# Fitting a nanobody to a BolA-like protein

How does a binder grip a surface where greasy side chains, charged groups and bare backbone lie side by side? That was the problem posed by this site on a BolA-like protein from Saccharomycetales, where a helical face adjoins a β-strand. Any polar group that gives up water there needs a new partner.

The target sequence: MIQLARVSLRSYIRAPSKMLGTRFYSMTPEETLIQEKLVKALQPERLQVMDISGGCGSMFAIDITSAKFKGLSIVKQHKLVNEILKEDIQKWHGLQLRTKAN

The starting nanobody: EVQLVESGGGVVQPGGSLRLSCAASGFTGPIFVSYWYRQAAGIERELIASISSGGSTDYVDSVKGRFTISRDNSENTMYLQMNSLRAEDTGLYYCASEEEGEEGGQWYYTLYWGQGTLVTVSS

Every structure and outcome here came from a model, and none was checked at the bench. Residues are numbered sequentially along each chain, without an antibody scheme.

At the start, the nanobody's CDR1 and CDR2 faced the helical side, CDR3 ran along the strand, and framework residues extended the contact. Each design added swaps to the best one so far, which we'll call the reference.

## Ser50Pro/Gly104Ala

Ser50 in CDR2 hydrogen-bonded to the target's Lys79, while Gly104 in CDR3 grazed its Arg10. Predicted binding was reduced, and the start remained the reference. The model found no reliable arrangement for the pair. Proline lacks serine's hydroxyl, which may have mattered, but either swap could have strained the backbone.

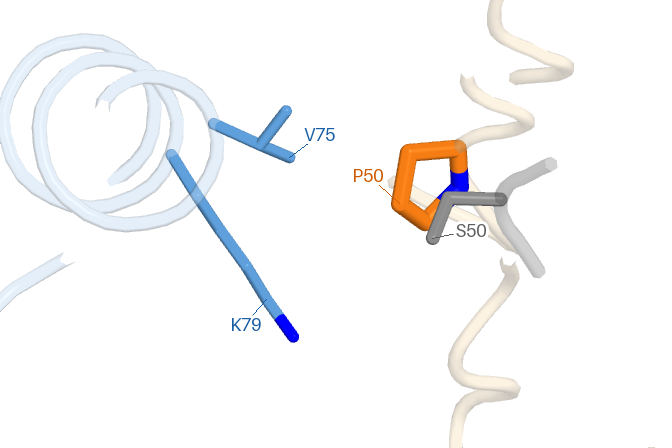
Ser50Pro near target Val75 and Lys79, with the old side chain gray, the new one orange and target residues blue. Throughout, dashed lines are the polar contacts of just the one model drawn; some don't hold up in repeat predictions, and the text doesn't count them.

## Ser52Thr/Gln106Glu

Ser52 in CDR2 had no lasting contact, and Gln106 in CDR3 lay against target Arg98 and hydrogen-bonded to it. The modelled interaction got stronger, so this design became the reference. Glu106 formed a salt bridge with Arg98, and Thr52 just reached target Val75. Charge pairing is a plausible explanation, although the swaps were not tested apart.

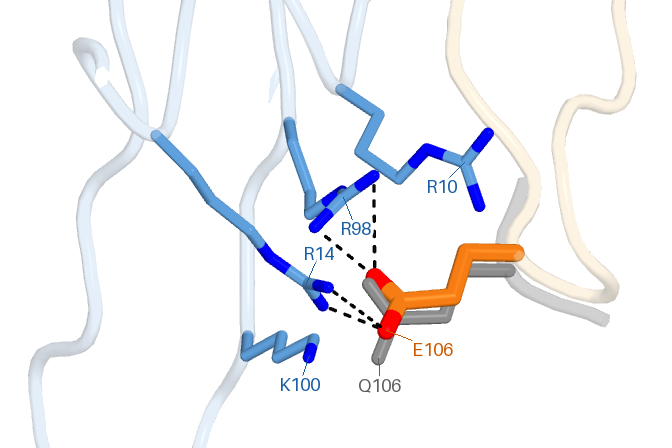
Gln106Glu with target Arg10, Arg14, Arg98 and Lys100.

## Phe32Leu/Tyr109Gly

Phe32 in CDR1 covered the target's Ile74 and Val75. Tyr109 in CDR3 rested on its Ile74 and His78 and shared a backbone hydrogen bond with its Leu97. The design underperformed in silico and was dropped.

The binder shifted, bringing its Trp107 against His78. Gly109 kept the backbone bond and Leu32 still met Val75, but neither reached Ile74. Uncovering that hydrophobic side chain probably contributed.

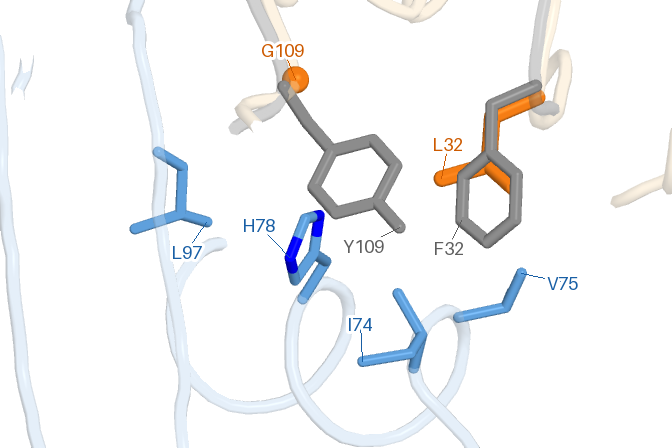
Phe32Leu/Tyr109Gly with target Ile74, Val75, His78 and Leu97.

## Gly104Ala/Tyr109Leu

Gly104 had no regular partner in this reference, whereas Tyr109 spanned target Ile74 and His78. By the model, this design was far less likely to bind. In a shifted pose, Leu109 retained His78 and the backbone bond, but both it and the binder's Phe32 lost Ile74. Leucine may have lacked the reach, though the contacts did not explain why this pair cost more than the previous one.

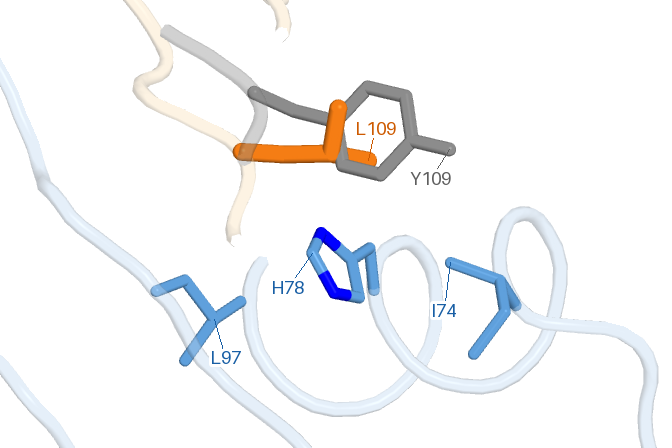
Tyr109Leu beside target Ile74, His78 and Leu97.

## Glu106Tyr/Tyr109Phe

These swaps replaced the acid paired with target Arg98 and took the hydroxyl off the ring lying on target Ile74 and His78. Predicted binding fell sharply. With no trustworthy pose to inspect, we can only suspect the lost charge, the missing hydroxyl or both.

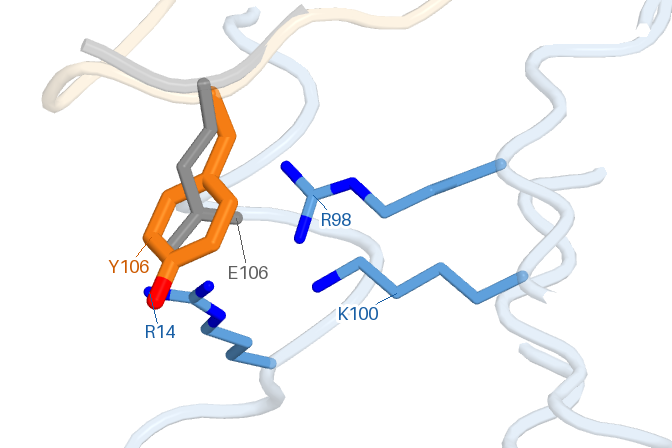
Glu106Tyr laid onto the earlier pose, with target Arg14, Arg98 and Lys100.

## Trp107Pro/Leu111Val

In CDR3, Trp107 only brushed the target's Leu9 and Arg98, and Leu111 bonded backbone to backbone with its Leu95. This design outperformed the reference in silico and took its place.

Pro107 still grazed Arg98 and Val111 kept the backbone bond, but the pose moved. The binder's Tyr112 now leaned on target His93, and its framework Trp113 traded contacts with target Trp92 for a backbone hydrogen bond to His93. Glu106 paired with target Lys100 instead of Arg98. Proline restricts a loop and valine favors an extended backbone, so together they may have seated CDR3 better along the strand.

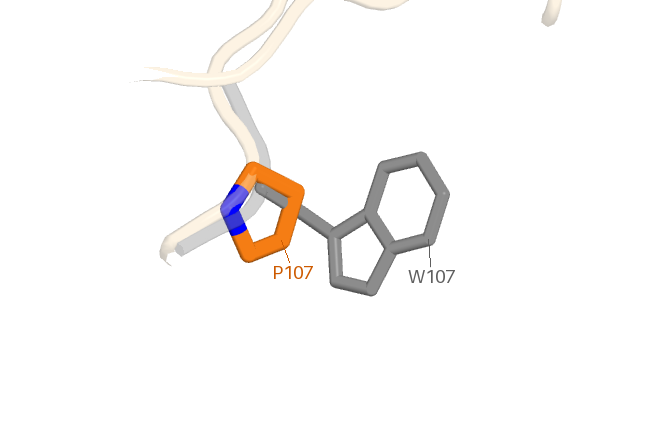
Trp107Pro, with no target residue near enough to draw.

## Ser50Arg/Val111Phe

Ser50 hydrogen-bonded to target Lys79, and Val111 held target Leu95 through the backbone. The modelled interaction weakened, and neither swap was kept.

Phe111 nestled among the target's His78, Asn82, Leu95 and Leu97. However, Arg50 merely skimmed its Val75, and the binder's Val33, Tyr35 and Glu44 all lost packing on the helical face. A positive charge probably made a poor neighbor for Lys79, and the new ring may have displaced other contacts.

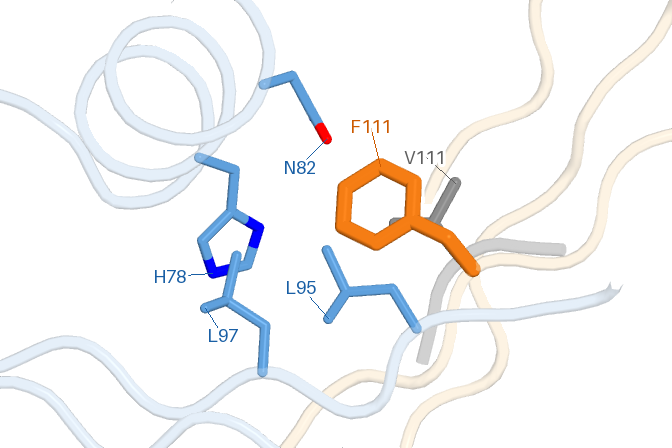
Val111Phe among target His78, Asn82, Leu95 and Leu97, with the old binder laid onto the new pose.

## Ser50Ala/Tyr109Lys

Here the hydroxyl facing target Lys79 was removed, along with the ring covering target Ile74 and His78. The design underperformed badly in silico and could not be placed with confidence. Besides the missing hydrogen bond, a charged lysine seemed ill suited to covering an isoleucine.

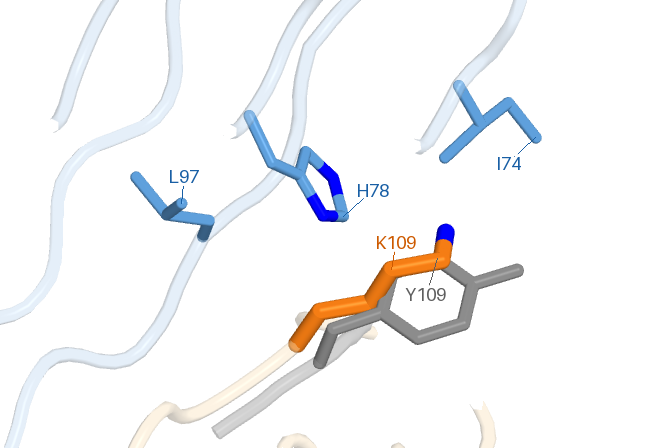
Tyr109Lys laid onto the earlier pose, beside target Ile74, His78 and Leu97.

## Glu98Leu/Val111Leu

The binder's Glu98, in CDR3, pressed against target His78 and hydrogen-bonded to it, while Val111 paired with the backbone of target Leu95. Predicted binding was greatly reduced, and no dependable pose emerged. Earlier references had accommodated Leu111, so suspicion fell mainly on Leu98, whose side chain cannot hydrogen-bond.

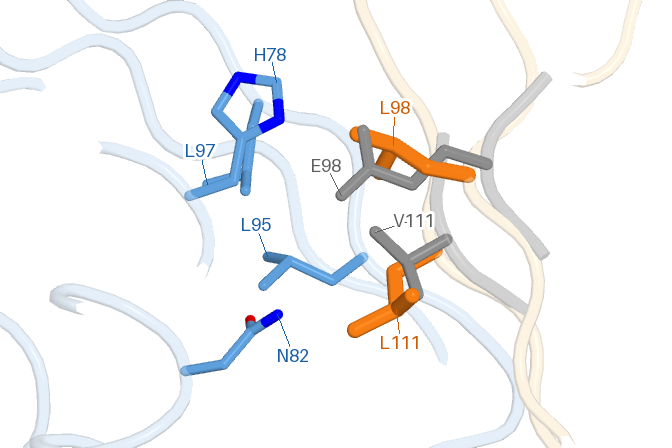
Glu98Leu/Val111Leu laid onto the earlier pose, with target His78, Asn82, Leu95 and Leu97.

## Tyr35Thr/Glu103Tyr

Tyr35 in CDR1 lay along target Lys79, and Glu103 in CDR3 scarcely reached target Arg98. The modelled interaction became much weaker. Tyr103 found the target's Arg14, but Thr35 had no stable contact, and framework Glu44 came off target Glu87. Threonine was probably too short to support the lysine's hydrocarbon stem.

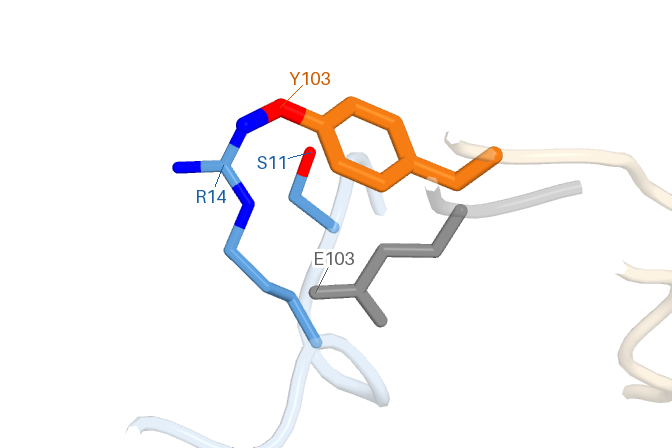
Glu103Tyr near target Ser11 and Arg14, with the old binder laid onto the new pose.

## Glu103Ser/Thr110Tyr

Glu103 made its glancing contact with target Arg98, and Thr110 in CDR3 sat against target Gln96. The model rated this design less likely to bind.

Tyr110 kept Gln96 and added target Ile13, while Ser103 brushed target Pro16. Glu106 regained its Arg98 salt bridge, and Val111 settled against target Leu95. Yet Tyr112 left the target's Met59 and His93, and Trp113 lost its backbone bond to His93. Those losses may have outweighed the gains.

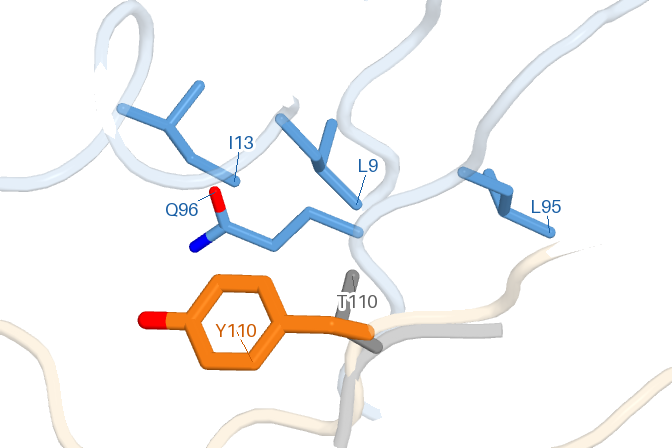
Thr110Tyr near target Leu9, Ile13, Leu95 and Gln96, with the old binder laid onto the new pose.

## Pro30Gly/Val33Leu

In CDR1, Pro30 had no consistent contact and Val33 touched target Val75. Predicted binding dropped steeply. Leu33 still met Val75 and Glu106 bridged to target Arg98, but Tyr35 came away from target Lys79. A looser loop or a bulkier side chain might have been responsible, though the contacts hardly explained so large a drop.

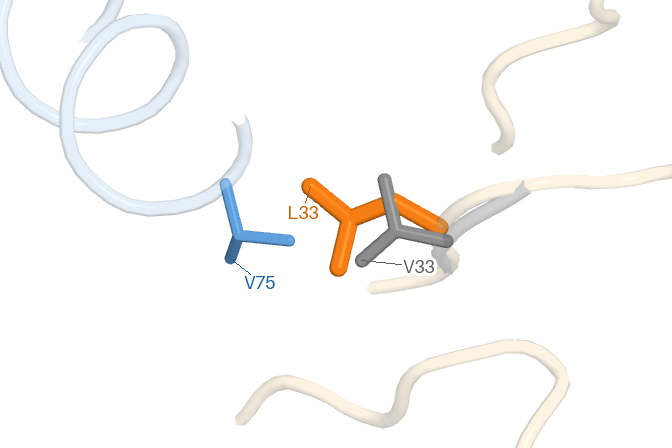
Val33Leu beside target Val75, with the old binder laid onto the new pose.

## Glu98Asp/Glu106Asp

Two acids were each shortened by one carbon: Glu98, bonded to target His78, and Glu106, paired with target Lys100. In silico, the design fell far behind the reference.

Asp106 kept its salt bridge and lay against target Arg98. Asp98 lost the hydrogen bond and hardly reached His78, and Tyr35 slipped off target Lys79. With the charges unchanged, reach at position 98 looked like the main issue.

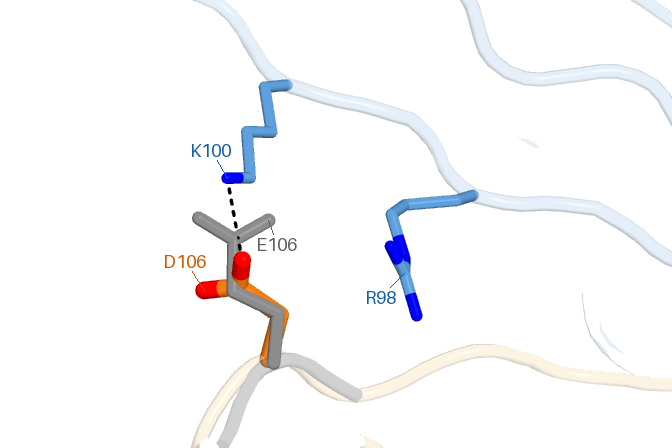
Glu106Asp near target Arg98 and Lys100, with the old binder laid onto the new pose.

## Glu103Leu/Tyr109Arg

Glu103 sat at the fringe of target Arg98, while Tyr109 covered target Ile74 and His78. This design was much less likely to bind, by the model, and its placement was uncertain. Removing an acid and adding a base may have been costly against a site already rich in lysine and arginine.

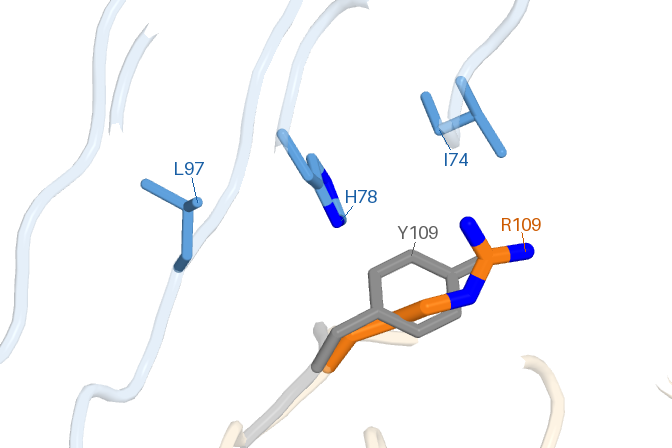
Tyr109Arg with target Ile74, His78 and Leu97.

## Ser50Gly/Glu98Lys

Both original side chains hydrogen-bonded to the target helix, Ser50 to Lys79 and Glu98 to His78. A large loss in predicted binding followed. No convincing pose was available, but glycine has no hydroxyl to offer, and lysine presumably could not stand in for a carboxylate.

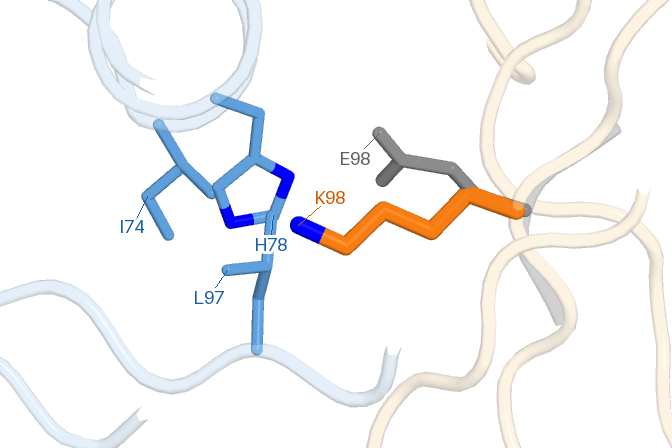
Glu98Lys laid onto the earlier pose, with target Ile74, His78 and Leu97.

## Asp58Gln/Glu106Ile

Asp58 in CDR2 formed a salt bridge with target Lys79, as Glu106 did with target Lys100. The modelled interaction got far weaker. Gln58 still hydrogen-bonded to Lys79 and Ile106 rested on target Arg98, but both bridges were gone. Glu44 and Trp113 also lost packing on target Glu87 and His93, respectively. Neutral contacts apparently could not replace the charge pairs.

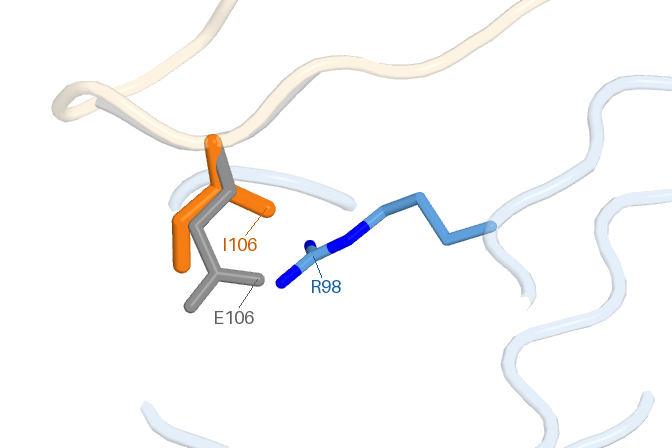
Glu106Ile beside target Arg98, with the old binder laid onto the new pose.

## Tyr35Leu/Tyr108Trp

Tyr35 flanked target Lys79, and Tyr108 in CDR3 touched target Gln96. Predicted binding was reduced. Trp108 spread across the target's Ala61, Ile62, Asp63, Gln96, Leu97 and Arg98, while Leu35 had no lasting partner. The broader contact seemingly failed to make up for the ring lost from Lys79.

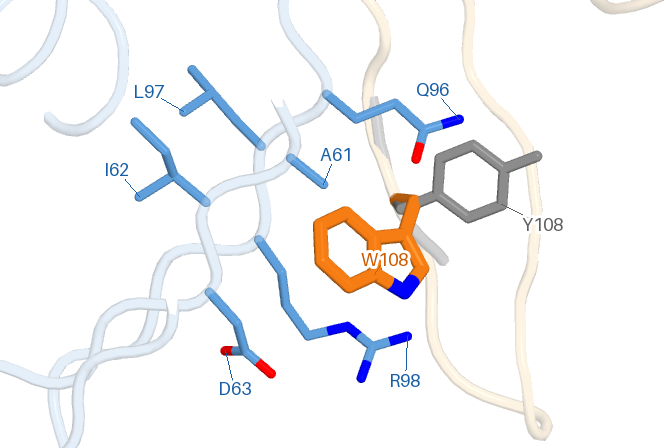
Tyr108Trp with target Ala61, Ile62, Asp63, Gln96, Leu97 and Arg98.

## Tyr109Val/Val111Gly

Tyr109 and Val111 made backbone bonds to target Leu97 and Leu95, with the tyrosine also covering target Ile74 and His78. The design underperformed by a wide margin in silico.

Both backbone bonds survived, and Val109 touched His78 and Leu97 but missed Ile74. Elsewhere, the binder's Phe32, Glu99 and Glu103 picked up the target's His78, Arg6 and Ser8, respectively. The lost ring and a more flexible backbone probably cost more than those contacts returned.

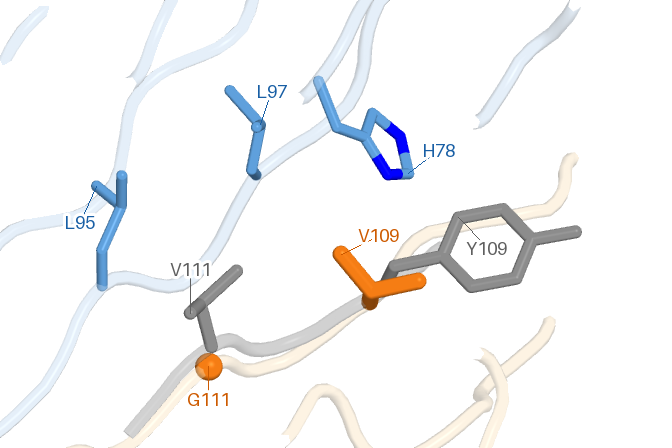
Tyr109Val/Val111Gly near target His78, Leu95 and Leu97, with the old binder laid onto the new pose.

## Ser52Thr/Gln106Glu/Trp107Pro/Leu111Val

The best design carried these four swaps. It far outperformed the start in silico, and the model was moderately confident of its interface.

Its sequence: EVQLVESGGGVVQPGGSLRLSCAASGFTGPIFVSYWYRQAAGIERELIASITSGGSTDYVDSVKGRFTISRDNSENTMYLQMNSLRAEDTGLYYCASEEEGEEGGEPYYTVYWGQGTLVTVSS

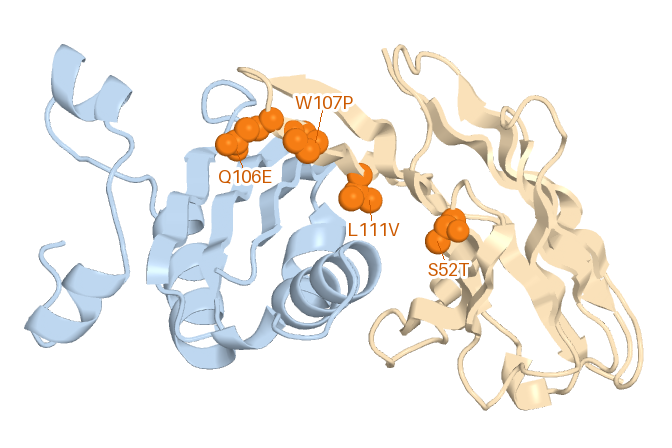
The whole final complex, with the target pale blue, the binder pale orange and side chains that differ from the start as orange spheres.

So what did this target want? On the helical face, the predictions favored aromatic cover from Phe32 and Tyr109 over the target's Ile74, Val75 and His78, with Val33 alongside and a glutamate at 98 long enough to bond to His78. Around target Lys79, they favored a ring at 35, a small hydroxyl at 50 and an acid at 58.

Along the strand, they favored backbone hydrogen bonds from binder positions 109, 111 and 113 to the target's Leu97, Leu95 and His93, with Pro107 and Val111 in the loop and Tyr112 and Trp113 packed beside His93. An acid at 106 suited the target's Arg98 and Lys100.

The swaps came in pairs, so these individual roles remain inferences. Taken together, the predictions argued against replacing Tyr109, shortening or removing the acid at 98, adding positive charge opposite the helix, and accepting bulky new contacts at the expense of established ones.